The starting design is a helical minibinder set against an anti-sigma factor antagonist from Streptomyces.

Target: MGTTADLSQGYRVIRATGELDILTTPLLAGKLAEAQRGNRIPYLVADLTDVTFMDCTALGPLCTTRARCLDRTGWLRLVYSGRAVGLLLRAVDLTGAFPRYATVDAARQGVASAGCH

Starting design: MSLKDLLPPPVYRSILVKLFRLAAEFLRRGDSDFMLVVRFPAAAVYVDPEARRVLEEFLEEEVEDPEIRERLRRAIREVGRASLRRLERAQQ

This is the structural model for those sequences.
Amino acid sequence: MGTTADLSQGYRVIRATGELDILTTPLLAGKLAEAQRGNRIPYLVADLTDVTFMDCTALGPLCTTRARCLDRTGWLRLVYSGRAVGLLLRAVDLTGAFPRYATVDAARQGVASAGCH
Amino acid sequence: MSLKDLLPPPVYRSILVKLFRLAAEFLRRGDSDFMLVVRFPAAAVYVDPEARRVLEEFLEEEVEDPEIRERLRRAIREVGRASLRRLERAQQ
């Protein structure tokens, strides 16, 4: 079990930087929607490594996109290392849905960080 | 356009309480992560009467130190006001 997804059709990386709040979340939502468009299986990596603040307004698009990807047998994985994203996800009990990936390469391989910070 | 029109489904009461609790703890110990936890609930307090009620109930029930209570109330008011100004500028 646990075979790596077939990435022959590719995966997509959506990168965000700075602050994810009510002012910037619509941009993230648009990029996520564009990345999952089409008939191919959506394998998406949201790279939040350089995000310095994230609030609950960003959770909606992330959860919606995750559900849509899973419905089509794909996935949405998050790359984050800073305290901003991890603190929020822990506070709202979403670390199970969004386990931490340390790098984009780890995310595409499905190798989550040990200890699940 | 209002703050509620840009948010996902209504802000959950338990999330607000968890964030207020963390904000009070961080304020007491001078933790630099205070802004990471207070910014969203502060904005919610300014636009949502339910969030304002949750704040006042939280302060009365869980924050015994009147100095911390007033410092938190003041910080939330200031942060919430700044958030609304940012939203108003973006809508213009």
């Amino acid at each position: 079990m646990g075979t790596t997804a077939d990435l022959s059709q590719g995966y997509r990386v959506i990168r965000a930087t700075g602050e994810l709040d009510i002012l910037t979340t619509p941009l993230l939502a648009g990029k996520l929607a564009e990345a999952q468009r089409g008939n191919r299986i959506p394998y998406l990596v949201a790279d939040l490594t350089d995000v310095t603040f994230m609030d609950c307004t960003a959770l909606g698009p992330l959860c919606t996109t995750r559900a849509r990807c899973l419905d089509r047998t794909g996935w949405l994985r998050l790359v984050y290392s800073g305290r901003a994203v991890g603190l929020l996800l822990r506070a709202v009990d979403l670390t199970g849905a969004f386990p931490r990936y340390a790098t984009v390469d780890a995310a595409r391989q499905g190798v989550a960080s040990a200890g699940c910070h | 356009m209002s703050l509620k029109d840009l948010l996902p489904p209504p802000v959950y009461r338990s999330i607000l309480v968890k964030l207020f609790r963390l904000a009070a703890e961080f304020l007491r110990r001078g933790d630099s992560d205070f802004m990471l936890v207070v910014r969203f609930p502060a904005a919610a307090v300014y636009v949502d009467p339910e969030a304002r009620r949750v704040l006042e109930e939280f302060l009365e029930e869980e924050v015994e130190d009147p100095e911390i209570r007033e410092r938190l109330r003041r910080a939330i008011r200031e942060v919430g006001r700044a958030s609304l100004r940012r939203l108003e500028r973006a809508q213009q």

Binder helix 1 rests on target C56 and V92. Helix 2 covers target F53 and A84, and helix 4 lies against target L23. Binder R39 and R86 form salt bridges with target E19 and D21. Every structure and binding outcome here is computed, not measured.

## Design 1

Binder L22 grazes target A91, and Y46 has no stable target contact. What do L22A and Y46E do?

They bring a large predicted gain and become the current lead. A22 still grazes target A91, E46 makes no lasting contact, and binder K18 and L19 now pack against target V92. A smaller residue 22 may let helix 1 settle closer, though neither mutation is tested alone.

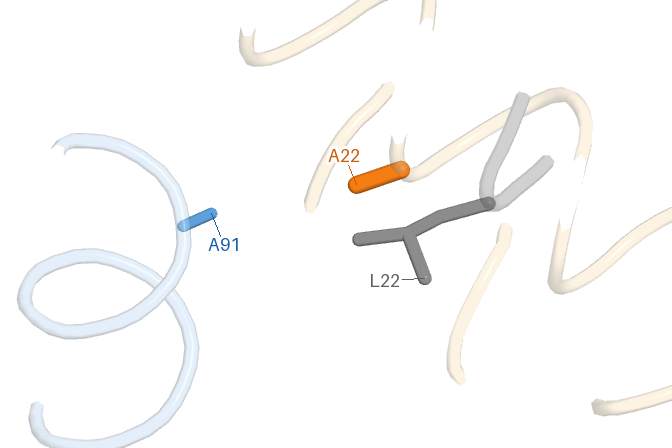
L22A beside target A91, with the old side chain gray, the new one orange and target residues blue. These views use one predicted model apiece and draw its polar contacts as dashes; a bond that most other predictions lack is treated as absent in the text.

## Design 2

In the current lead, binder A22 brushes target A91 and R86 has no persistent contact. How do A22N and R86K fare?

They come out far behind in the prediction. Yet N22 packs against target A91, while K86 pairs with target E19 and D21 and touches L23. These added contacts leave the loss unexplained.

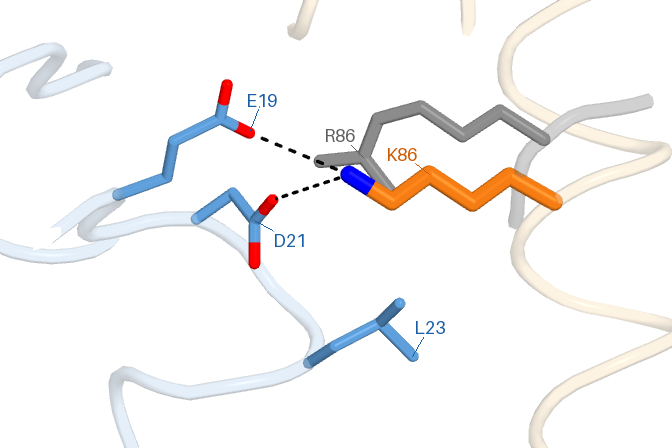
R86K with target E19, D21 and L23.

## Design 3

Binder L19 rests on target V92, A22 skims A91, and R39 bridges to E19 and D21 while lying on F53. What follows from L19Q, A22V and R39Q?

Predicted affinity is much lower, and no reliable binding arrangement emerges. Glutamine would remove both a hydrophobic anchor and a positive charge, either of which could matter.

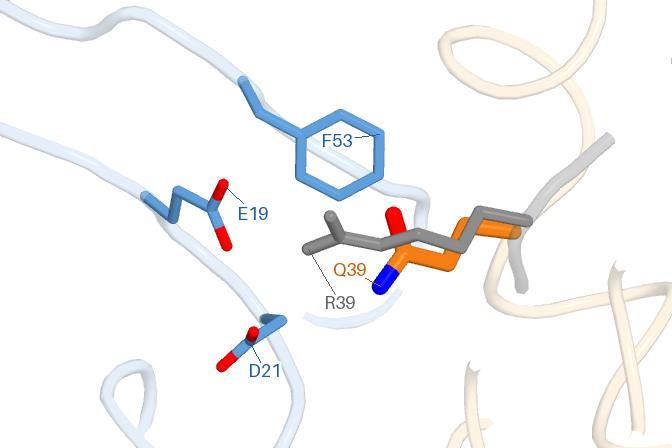
R39Q laid onto the earlier design's pose, with target E19, D21 and F53.

## Design 4

Binder R86 lacks a stable contact, while L87 sits against target I22 and L23. What about R86M with L87A?

The pair is predicted to impair binding severely, leaving the binder's placement uncertain. Alanine probably covers the hydrophobic patch poorly, and methionine removes a charge near the target's acidic loop.

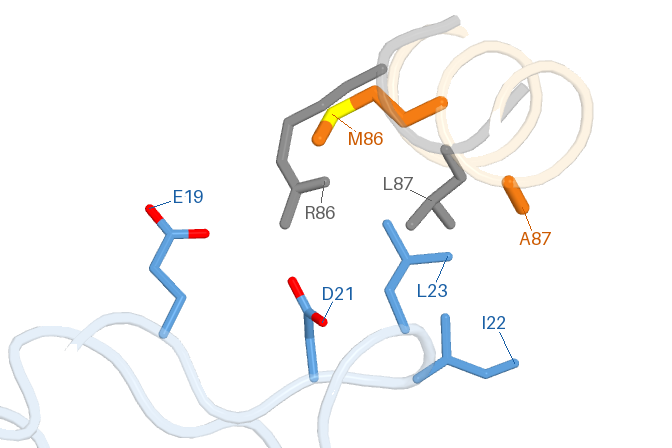
L87A and R86M with target E19, D21, I22 and L23.

## Design 5

Binder L6 just reaches target G60, and L19 packs against V92. How do L6I and L19M compare?

The result is a large predicted loss. I6 meets target G60 and P61, and M19 reaches C56, L88 and V92, but binder L36 leaves target A84. The new packing may come at the expense of helix 2's seating.

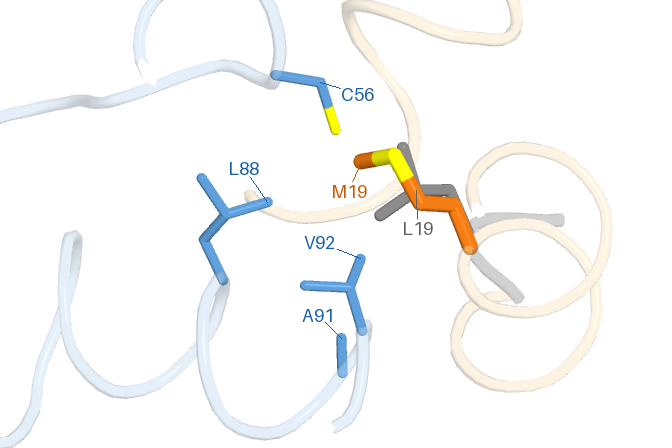
L19M with target C56, L88, A91 and V92.

## Design 6

Binder L19 contacts target V92, and L36 contacts target A84 and L87. What happens with the aromatic substitutions L19F and L36Y?

They are predicted to be strongly deleterious, and the complex cannot be modelled with confidence. One or both rings may be too bulky.

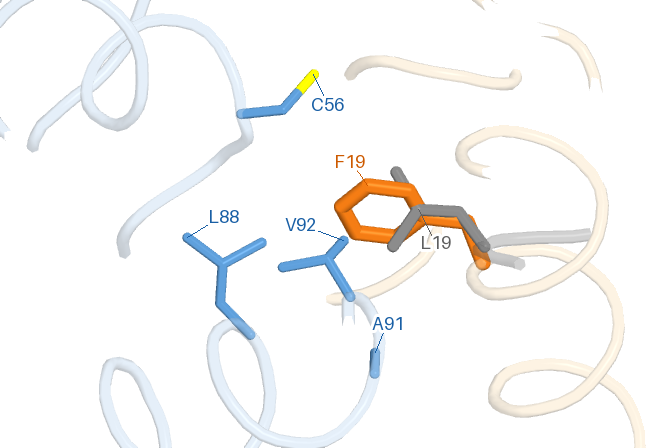
L19F with target C56, L88, A91 and V92.

## Design 7

With binder A22 grazing target A91 and L36 on target A84 and L87, what do A22K and L36S change?

Predicted affinity is lower. K22 packs against target A91, but S36 only brushes F53, M54, D55 and L88, and binder A90 loses target L23. Serine is probably too short to fill this site.

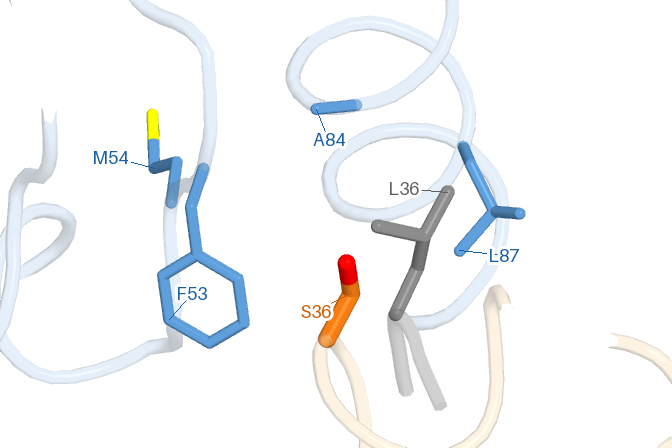
L36S with target F53, M54, A84 and L87.

## Design 8

Binder L3 skims target T57, and R39 pairs with E19 and D21 beside F53. Where do L3P and R39K land?

They come out behind in the prediction. P3 touches target I22, and K39 keeps D21 and F53 but loses E19. Lysine's compact charged tip may span the acids less well than arginine's broad one.

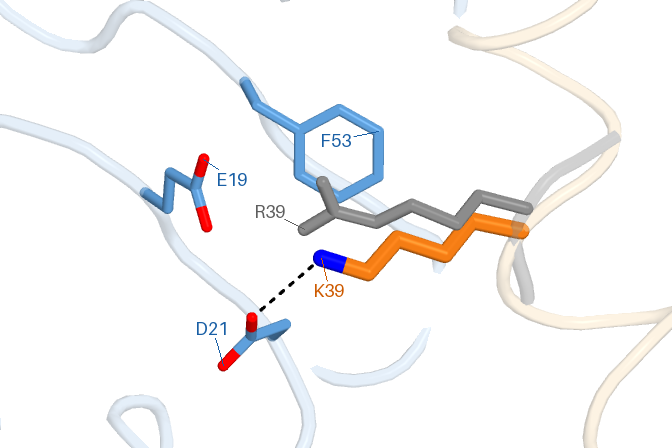
R39K with target E19, D21 and F53.

## Design 9

Binder P10 has no lasting target contact, and L36 lies on target A84 and L87. What is the effect of P10G and L36Q?

They are predicted to improve binding, and this becomes the current lead. Q36 packs against target F53, M54 and A84 and hydrogen-bonds to the backbone of M54 and A84, plausibly giving its amide the partners it needs in an enclosed site. G10 makes no stable contact but may relax the binder's loop, where L7 now reaches target C56 and P8 reaches G60 and C63. Either mutation could be responsible.

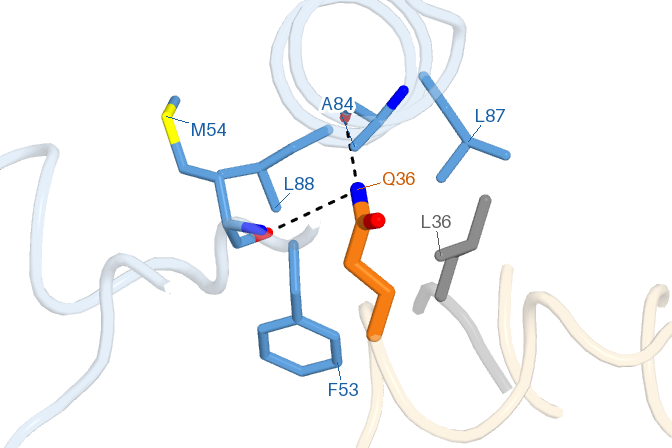
L36Q with target F53, M54, A84, L87 and L88.

## Design 10

Binder M1 lightly touches target I22, and F40 covers C56 and T57. How do M1P and F40V perform?

They give a predicted loss. V40 retains those neighbors and adds target D55, but binder L6, L7 and P8 lose target I22, C56 and G60, respectively. Either the smaller side chain or the terminal proline may unsettle the loop.

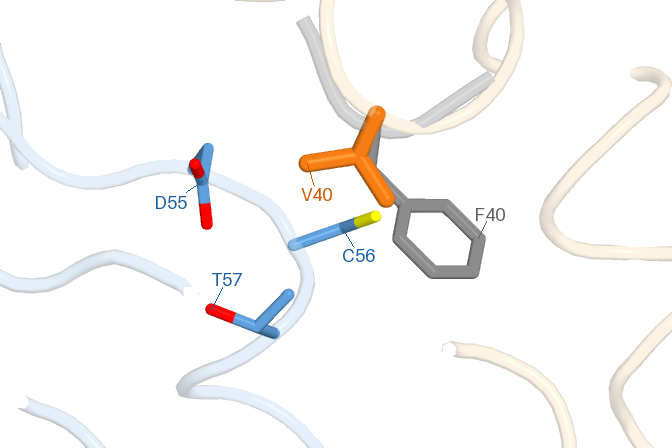
F40V with target D55, C56 and T57.

## Design 11

Binder L7 rests on target C56, while K18 lies against V92 and D93 and forms a salt bridge with the latter. What do L7M and K18R do?

Predicted affinity is far lower. R18 keeps the salt bridge, but M7 merely grazes target G60, and binder L6 and P8 lose target I22 and G60. A displaced loop is one plausible cause.

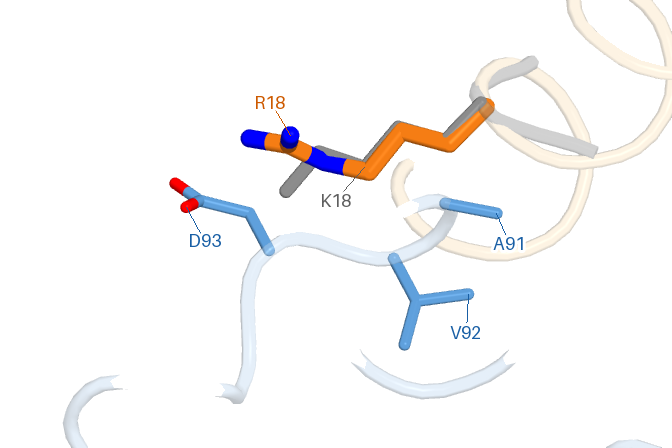
K18R with target A91, V92 and D93.

## Design 12

Binder L19 packs against target C56 and V92, and Q36 holds the backbone of M54 and A84 beside F53. What comes of L19A and Q36A?

This pair is predicted to be highly deleterious. A19 has no steady partner, and A36 retains only target F53. Losing hydrophobic packing and hydrogen bonds together likely explains the drop.

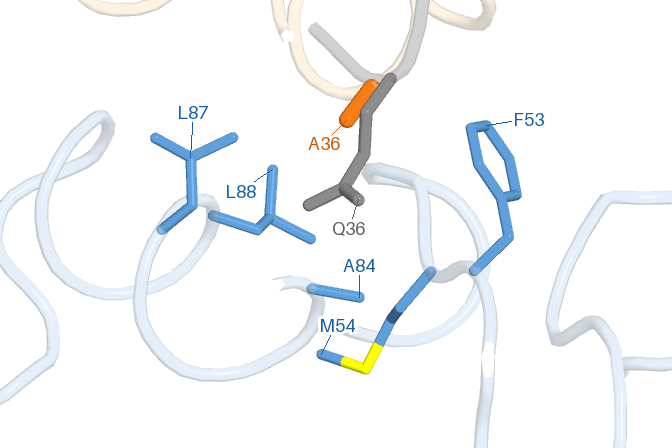
Q36A with target F53, M54, A84, L87 and L88.

## Design 13

Binder L87 touches target I22, whereas L55 and E88 have no stable target contacts. How do L55F, L87I and E88R fare?

They come out ahead in the prediction and become the current lead. I87 stays on target I22, F55 and R88 remain off the interface, and Q36 packs less against target M54. The contacts do not explain the gain, which might arise within the binder's fold.

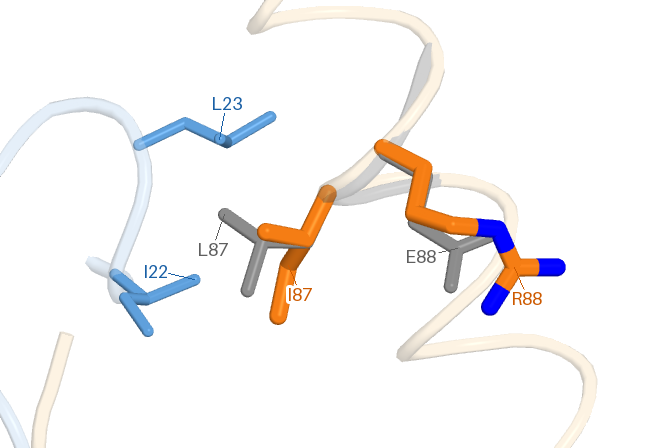
L87I and E88R with target I22 and L23.

## Design 14

Neither binder F34 nor L84 steadily touches the target. What is the outcome of F34I and L84M?

They are predicted to impair binding. Both positions stay off the interface, yet binder Q36 loses its backbone hydrogen bonds and M35 leaves target F53. Altered internal packing may shift helix 2.

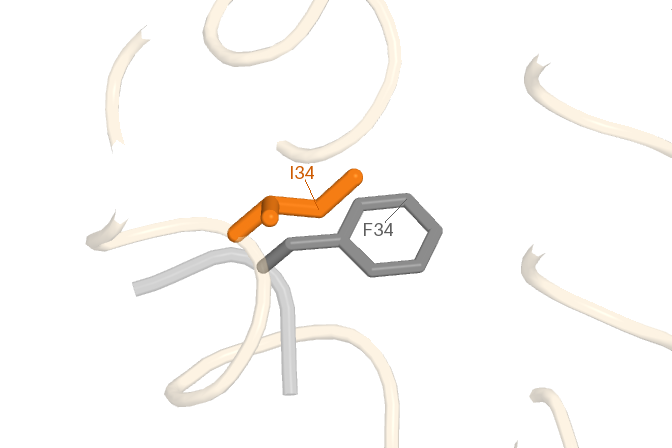
F34I, with no target residue close enough to draw.

## Design 15

Binder L7 sits on target C56, and R39 engages E19, D21 and F53. What happens with L7F and R39N?

The change is a predicted loss. N39 keeps target F53 and hydrogen-bonds to D55, which probably cannot make up for the missing salt bridges. F7 stays on target C56, but binder P8 slips off target L59 and G60.

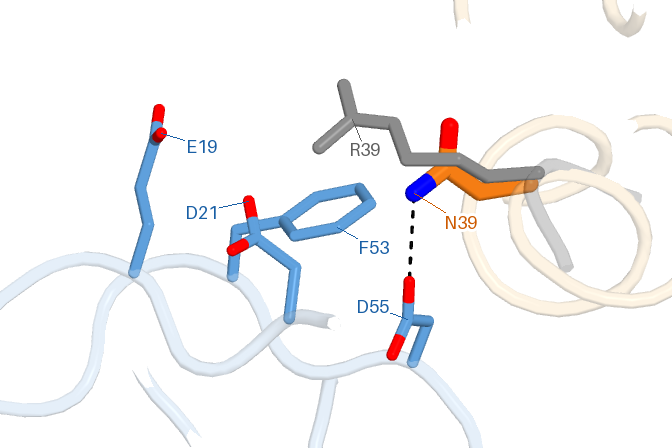
R39N with target E19, D21, F53 and D55.

## Design 16

Binder S14, F34 and E61 all lack persistent target contacts. How do S14E, F34I and E61R compare?

Predicted affinity is lower. None gains a stable contact, while binder Q36 loses its hydrogen bond to target M54 and M35 again leaves F53. The echo of design 14 points to F34I, without isolating it.

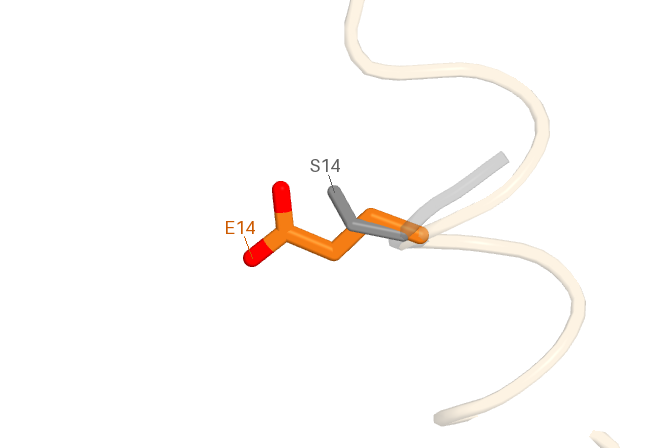
S14E, with no target residue close enough to draw.

## The final design

Design 13 is the best overall, far ahead of the start in predicted binding. It carries P10G, L22A, L36Q, Y46E, L55F, L87I and E88R.

Final sequence: MSLKDLLPPGVYRSILVKLFRAAAEFLRRGDSDFMQVVRFPAAAVEVDPEARRVFEEFLEEEVEDPEIRERLRRAIREVGRASLRRIRRAQQ

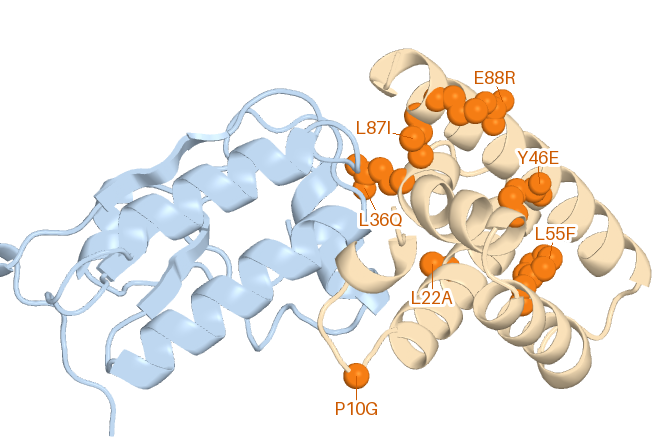
The whole final complex, with the target pale blue, the binder pale orange and side chains that differ from the start as orange spheres.

## What the target wants

Mutations were always tested in groups, so single-position preferences are inferences. At the center, the predictions favor binder Q36, hydrogen-bonded to the backbone of target M54 and A84, and R39, paired with target E19 and D21. Binder K18 meets target D93, D31 and D33 meet R83, and R86 meets D21.

Around these polar contacts, the predictions favor hydrophobic packing: binder L19 on target C56 and V92, F40 on C56 and T57, and I87 on I22. The binder's L6, L7 and P8 do best lying along target I22, C56 and G60. A small alanine suits binder position 22.

They disfavor replacing binder L19 or R39, putting a tiny or aromatic side chain at 36, and trimming 87 to alanine. Disturbing the N-terminal loop or binder F34, which may support helix 2, also accompanies predicted losses.